# Interface mutations in a minibinder against a bacterial pyrimidine 5-nucleotidase

The target is a bacterial pyrimidine 5-nucleotidase, an enzyme that removes phosphate from pyrimidine nucleotides. The site combines helical surfaces with several loops, and the binder is a helical protein of 89 residues.

Target sequence: MPFDPARVDCWIFDLDNTLYPASVQLFDQIDVLMGRFIAELLGCDLAEARRVQKMYFHDHGTTLAGLMHYHAVDPRDFLSYVHAIDMGVLSKAPRIADKLRALPGQRLIFTNADGPYAERVLDALGITDCFDGMWDIHAMEYRPKPEMSAYTSLVERFGIDPERAVFVEDSARNLSPAKGLGMQTVWIDMATDWGDRAKDDAAIDLVIDDLERWLDSVAAELARPRPLG

Starting binder sequence: MTVLERMMRFLEFLLDDEEELEVIRENIERVLDELASDGFDKEAKRKAAQELKAVLEEFFDANGISEEEQEFALEYLRNLLADEYRAKR

In the starting design, binder helix 1 lies against the target helices bearing Asp28 and Phe57, and helix 3 follows the target loop containing Asp189 and Trp194. Helix 4 spans both regions and reaches the target loop around Asn17 and Pro21. All structures are computer models, and all effects on binding are predicted from them rather than measured.

Mutations are always in the binder. Each variant is built from and compared with the reference, the best design up to that point.

## Variant 1: Asp83Ala

Mutating aspartate 83 to alanine gives a far better predicted binder than the starting design. On helix 4, the aspartate hydrogen-bonds to the backbone of target Ala22, Ser23 and Val24, whereas alanine simply rests against Ala22. Stripping water from a carboxylate may cost more here than those bonds repay. Alanine is carried forward in the new reference.

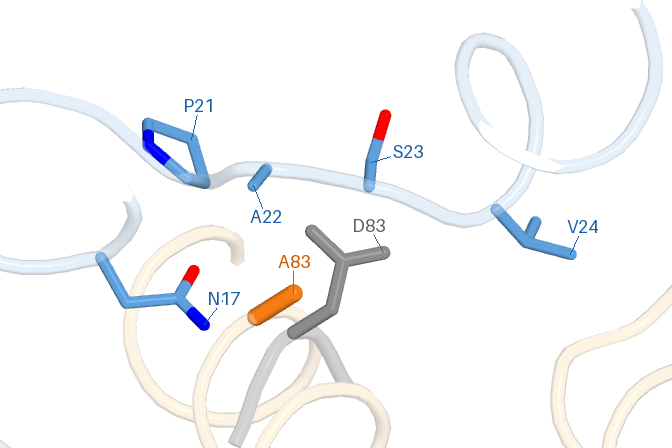
Aspartate 83 (old side chain, gray) to alanine (new, orange), with target Asn17, Pro21, Ala22, Ser23 and Val24 in blue. The close-ups each come from a single predicted structure, whose polar contacts are dashed; only those that persist from model to model count as bonds in the text.

## Variant 2: Leu81Tyr, Ala83Gln, Arg86Tyr

Combining leucine 81 to tyrosine, alanine 83 to glutamine and arginine 86 to tyrosine yields a far poorer predicted binder. Along helix 4, Tyr81 keeps target Thr192 but loses Trp194, Gln83 shifts to target Ser23 and Val24, and Tyr86 lacks arginine's bond to the target Thr18 backbone. Crowding is plausible, but no single mutation can be blamed.

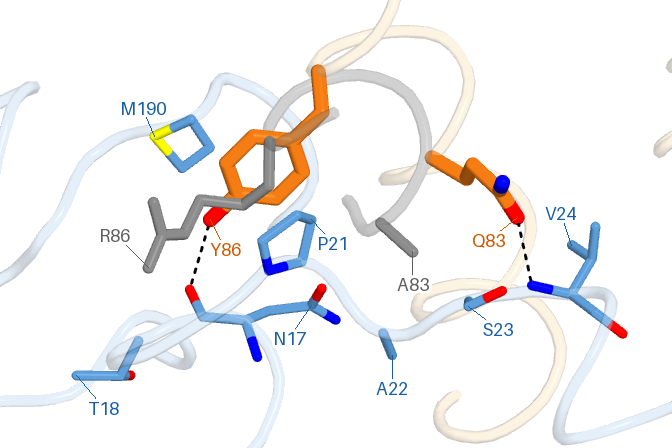
Arginine 86 to tyrosine and alanine 83 to glutamine, near target Asn17, Pro21, Val24 and Met190.

## Variant 3: Glu69Leu

With glutamate 69 changed to leucine, the design greatly underperforms in silico. This helix 4 residue exchanges a hydrogen bond to target His58 for contact with target Gly61. A bulky nonpolar side chain may fit poorly against that loop, where polar backbone groups are likely to be exposed.

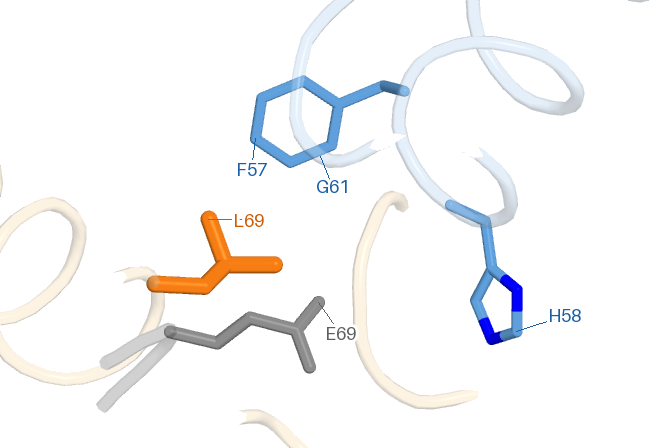
Glutamate 69 to leucine, beside target Phe57, His58 and Gly61.

## Variant 4: Glu12Arg

Glutamate 12 to arginine, in helix 1, makes a poorer predicted binder. Both residues hydrogen-bond to target Lys54 through their backbone, so direct contacts do not explain the result. The charge reversal may be unfavorable near that lysine.

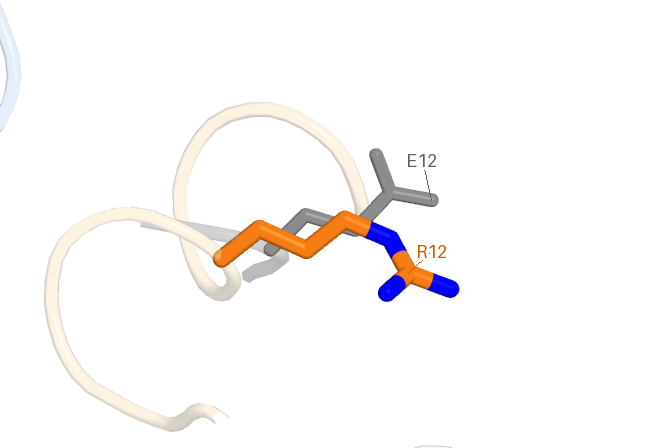
Glutamate 12 to arginine, with no target residue near enough to be drawn.

## Variant 5: Phe10Met, Glu75Tyr, Arg86Glu

A variant carrying phenylalanine 10 to methionine, glutamate 75 to tyrosine and arginine 86 to glutamate underperforms in silico by a wide margin. Met10 on helix 1 still meets target Phe57. On helix 4, Tyr75 gives up a hydrogen bond to target Ser171 and finds no stable partner, while Glu86 loses the bonds to the backbone of target Asn17 and Thr18. Either polar loss could contribute.

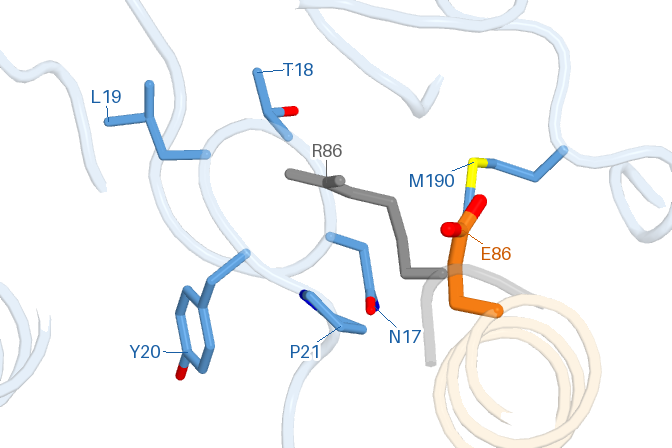
Arginine 86 to glutamate, with target Asn17 through Pro21 and Met190.

## Variant 6: Glu69Thr, Tyr85Phe, Arg86Leu

Together, glutamate 69 to threonine, tyrosine 85 to phenylalanine and arginine 86 to leucine leave predicted binding about level, and the reference stands. Thr69 touches target Gly61 instead of bonding to His58, Phe85 stays against target Met190, and Leu86 lies on target Asn17, Pro21 and Met190 without hydrogen bonds. The original bonds at binder positions 69 and 86 therefore seem dispensable, although opposing effects could cancel.

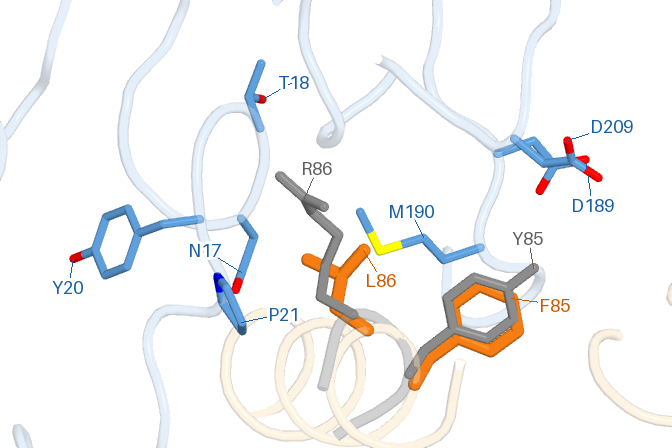
Arginine 86 to leucine and tyrosine 85 to phenylalanine, near target Asn17, Pro21 and Met190.

## Variant 7: Phe10Ser, Lys53Arg, Ala83Tyr

Changing phenylalanine 10 to serine, lysine 53 to arginine and alanine 83 to tyrosine produces a far poorer predicted binder. In the reference, Phe10 contacts target Phe57, Lys53 on helix 3 engages target Trp194 and Asp196, and Ala83 meets target Ala22. The variant cannot be placed reliably on the target, so lost aromatic packing or crowding by tyrosine remains conjecture.

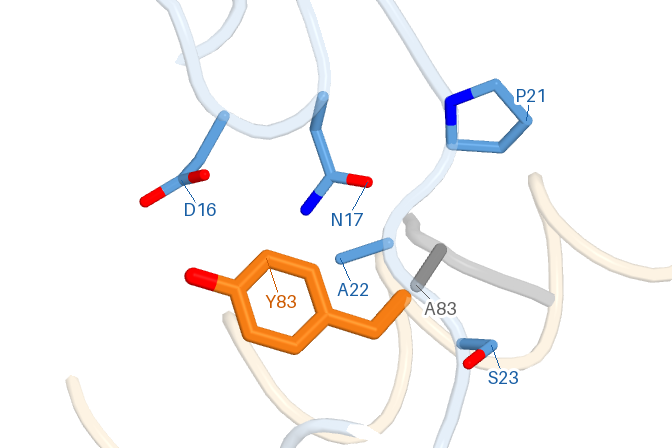
Alanine 83 to tyrosine, with target Asp16, Asn17, Pro21, Ala22 and Ser23.

## Variant 8: Phe13Met, Glu69Gly, Arg86Gln

The combination of phenylalanine 13 to methionine, glutamate 69 to glycine and arginine 86 to glutamine outperforms the reference in silico. Met13 on helix 1 keeps target Arg50 and Gln53 from phenylalanine's broader footprint, and Gly69 only grazes target Phe57 and Gly61. Gln86 replaces arginine's bonds to the target backbone with one to the Asn17 side chain, while staying against Pro21 and Met190. Smaller side chains may let the helices settle more comfortably, but their separate effects are unresolved. All three are carried forward.

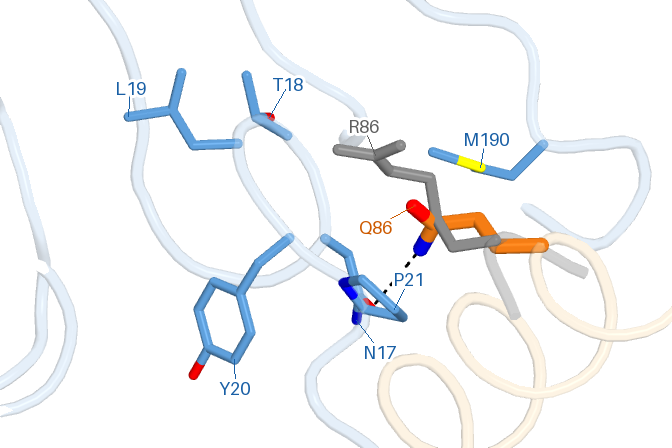
Arginine 86 to glutamine, alongside target Asn17 through Pro21 and Met190.

## Variant 9: Leu81Ala

Shortening leucine 81 to alanine gives a poorer predicted binder than the new reference. Leucine reaches from helix 4 to both Thr192 and Trp194 of the target, but alanine reaches only Thr192. Reduced hydrophobic cover for the tryptophan ring is the likely cost.

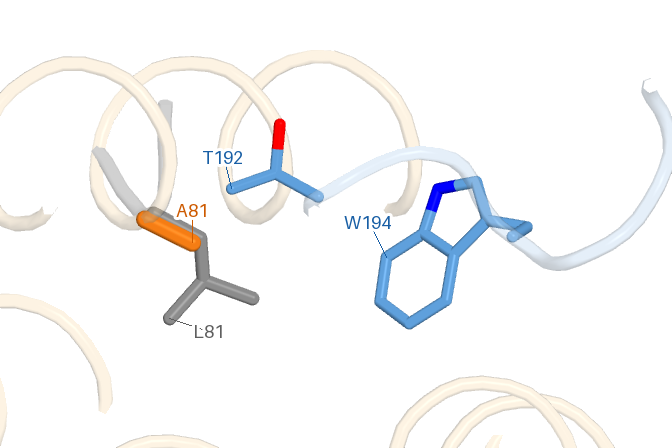
Leucine 81 to alanine, next to target Thr192 and Trp194.

## Variant 10: Ala49Leu

Alanine 49 to leucine, in helix 3, underperforms in silico. Leucine retains contact with target Thr192 and adds Trp194, yet binder Lys42 loses its bond to the target Asp189 backbone and its salt bridge to target Asp209. The extra bulk may shift the helix against the loop, gaining local packing at the expense of polar contacts farther along.

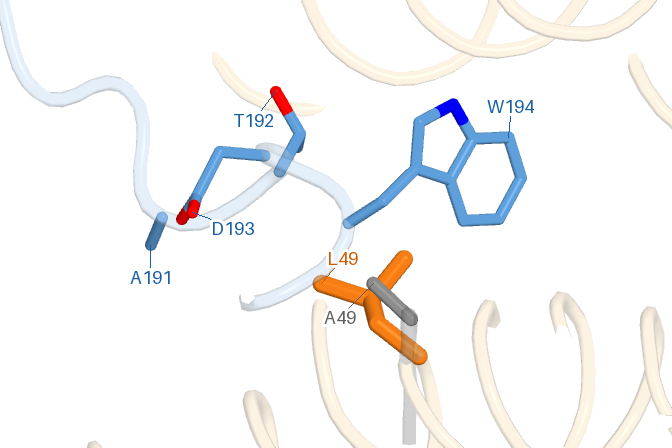
Alanine 49 to leucine, facing target Ala191 through Trp194.

## Variant 11: Arg46Tyr, Glu68Lys, Arg78Leu

With arginine 46 to tyrosine, glutamate 68 to lysine and arginine 78 to leucine, the design is a far poorer predicted binder. In the reference, Arg46 on helix 3 pairs with target Asp189, Arg78 on helix 4 pairs with target Asp170 and Asp193, and Glu68 merely brushes the target. No dependable model of the new complex emerges. Removing both arginines from an acidic surface is a plausible cause, though neither is tested alone.

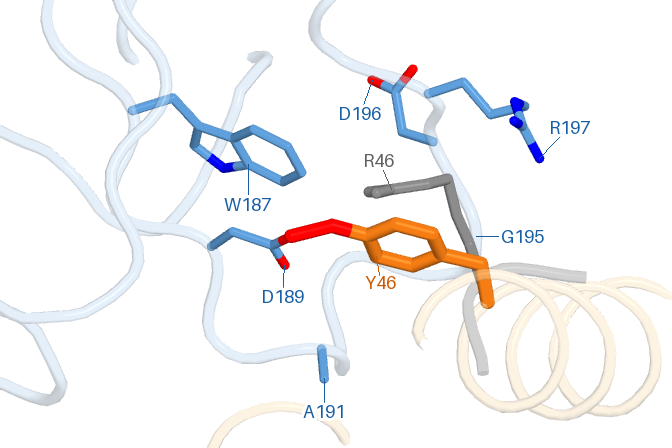
Arginine 46 to tyrosine, near target Trp187, Asp189 and Arg197.

## Variant 12: Lys42Tyr

The lysine 42 to tyrosine variant underperforms in silico. On helix 3, lysine forms salt bridges with target Asp189 and Asp209 and hydrogen-bonds to the Asp189 backbone. Tyrosine only leans against Asp189, suggesting that this acidic patch favors a positive charge over an aromatic surface.

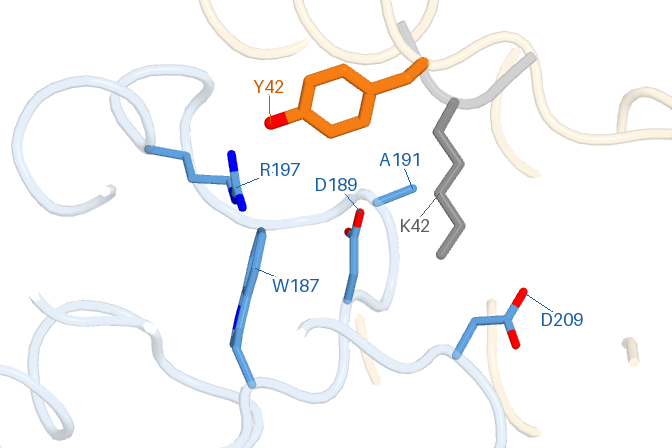
Lysine 42 to tyrosine, with target Asp189, Ala191 and Asp209.

## Variant 13: Lys45Val

Mutating lysine 45 to valine yields a better predicted binder. Both helix 3 residues contact target Ala191, but with valine present, binder Arg46 also meets Ala191 and binder Tyr85 reaches target Thr192. A compact nonpolar group probably suits the alanine methyl better than a long, charged chain does. This variant becomes the reference.

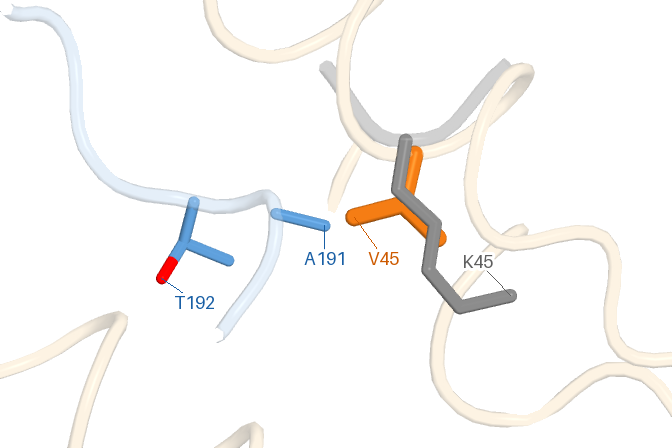
Lysine 45 to valine, beside target Ala191 and Thr192.

## Variant 14: Gly69Glu, Ala83Asp, Gln86Arg

Returning glycine 69 to glutamate, alanine 83 to aspartate and glutamine 86 to arginine makes a far poorer predicted binder. Glu69 scarcely reaches the target, Asp83 sits against target Ala22 and Val24 without hydrogen bonds, and Arg86 lacks glutamine's bond to target Asn17. An uncompensated charge at position 83 would agree with variant 1, although all three helix 4 mutations may contribute.

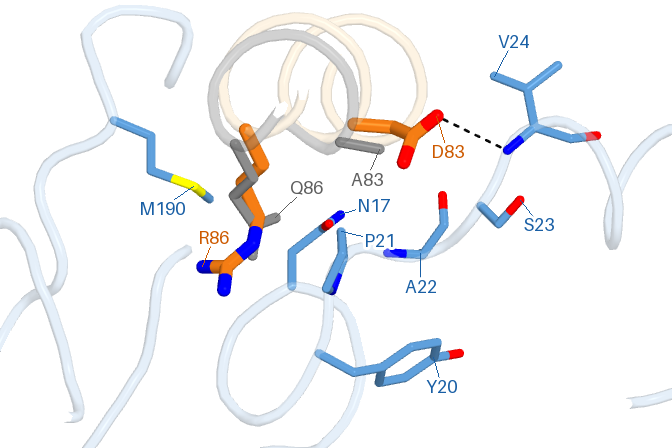
Glutamine 86 to arginine and alanine 83 to aspartate, near target Asn17, Ala22, Val24 and Met190.

## Variant 15: Met13Phe, Val45Ala, Gln86Arg

Methionine 13 to phenylalanine, valine 45 to alanine and glutamine 86 to arginine together underperform heavily in silico. Phe13 gains target Arg50 but loses Phe57, Ala45 nearly loses touch with target Ala191, and Arg86 bonds to the backbone of target Asn17 instead of its side chain. Three separate patches change, so the decline cannot be assigned to one.

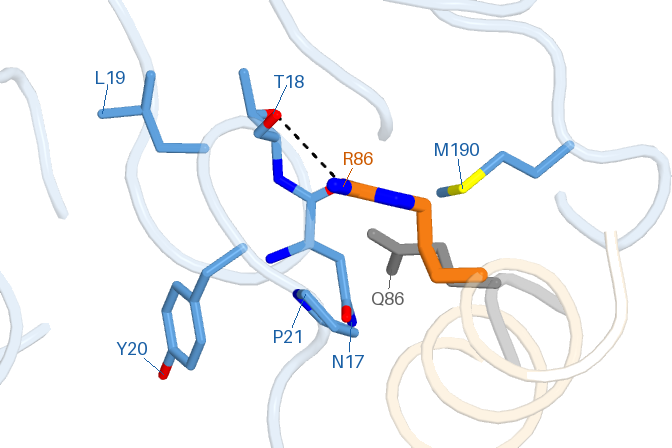
Glutamine 86 to arginine, with target Asn17 through Pro21 and Met190.

## Variant 16: Met13Glu, Ser66Tyr, Leu81Trp

The variant with methionine 13 to glutamate, serine 66 to tyrosine and leucine 81 to tryptophan is a far poorer predicted binder. Glu13 trades packing against target Gln53, Lys54 and Phe57 for a salt bridge to Arg50, close to the like charge of target Asp31. Tyr66, in a binder loop, loses serine's faint contact with target Gly61, while Trp81 keeps leucine's partners and adds target Ala191. Repulsion, lost packing or excess bulk could each play a part.

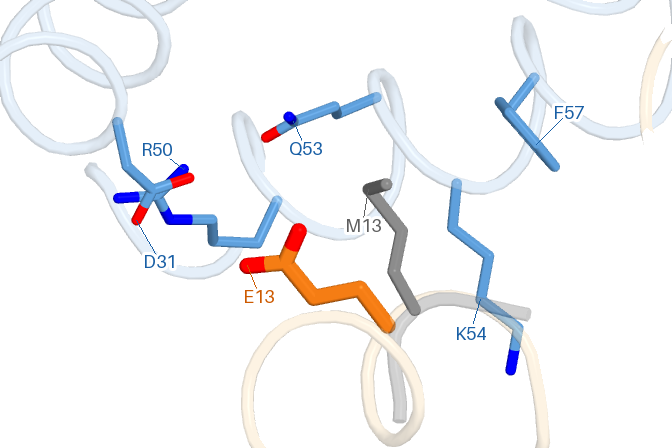
Methionine 13 to glutamate, among target Asp31, Arg50, Gln53, Lys54 and Phe57.

## Variant 17: Gln86Asn

Glutamine 86 to asparagine underperforms in silico. Asparagine still touches target Pro21 and Met190 but makes no hydrogen bond to target Asn17, and the backbone of binder Asn79 also loses its bond to that residue. Being one methylene shorter, the amide probably falls out of reach.

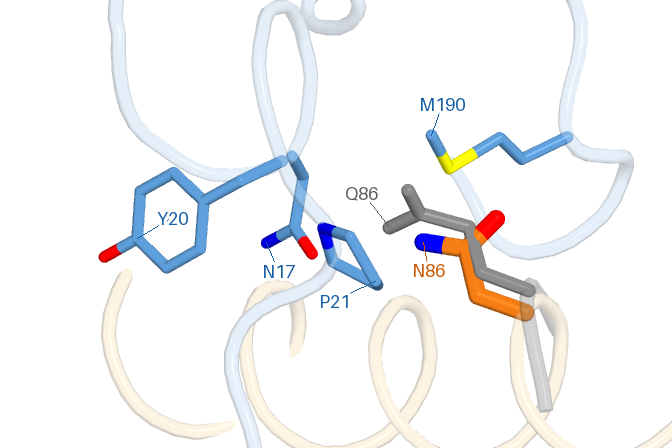
Glutamine 86 to asparagine, beside target Asn17, Tyr20, Pro21 and Met190.

## Variant 18: Arg9Tyr

Arginine 9 to tyrosine, in helix 1, roughly matches the reference in silico and is not retained. Tyrosine preserves the packing and backbone hydrogen bond with target Arg50. It removes both a salt bridge to target Asp31 and a positive charge near Arg50, effects that may offset each other.

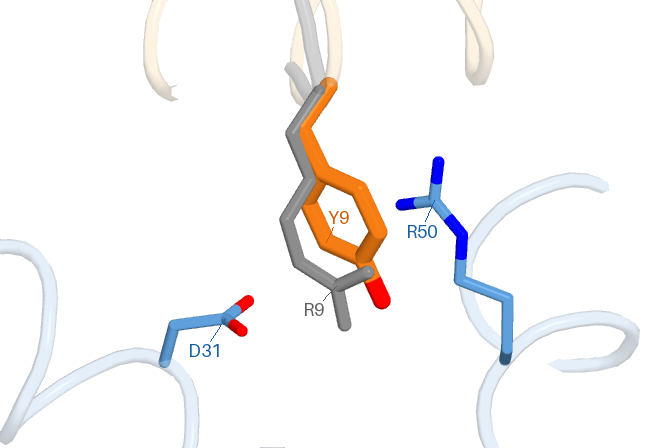
Arginine 9 to tyrosine, with target Asp31 and Arg50.

## Final design

Variant 13 is the best design overall and a far better predicted binder than the start, with a confidently modelled interface. It carries phenylalanine 13 to methionine, lysine 45 to valine, glutamate 69 to glycine, aspartate 83 to alanine and arginine 86 to glutamine.

Final binder sequence: MTVLERMMRFLEMLLDDEEELEVIRENIERVLDELASDGFDKEAVRKAAQELKAVLEEFFDANGISEEGQEFALEYLRNLLAAEYQAKR

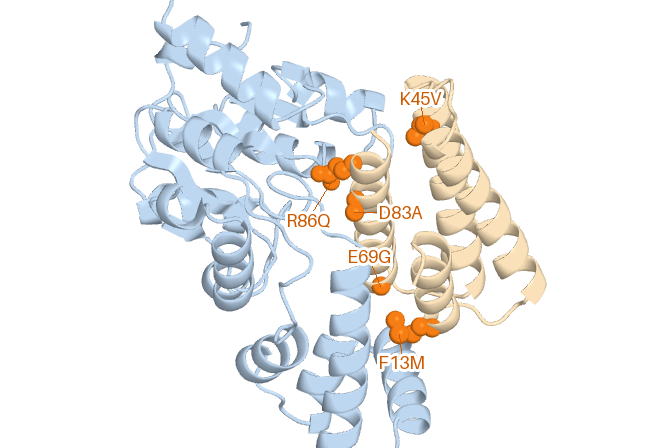
The final complex, with the target pale blue, the binder pale orange and side chains that differ from the start as orange spheres.

## What the target wants from a binder

The predictions favor positive side chains facing the target's aspartates. Binder Lys42 pairs with target Asp189 and Asp209 and is supported by a single mutation, while binder Arg46 and Arg78 have only joint support. Nearby, the target loop from Ala191 to Trp194 favors nonpolar residues of the appropriate size: valine at binder position 45, alanine at 49 and leucine at 81.

Against the target loop from Asn17 to Ser23, the preferred binder residues are a small, uncharged Ala83 and Gln86, whose amide reaches target Asn17. Binder Met13 and Gly69 suit the region around target Phe57, though their benefit is seen only in combination with Gln86.

The predictions argue against aspartate at binder position 83, leucine at 49 or 69, arginine at 12, loss of the charge at 42, and shorter replacements for Leu81 or Gln86. Added contacts alone do not ensure better predicted binding, which appears to depend on matching each side chain's size and charge to its surroundings.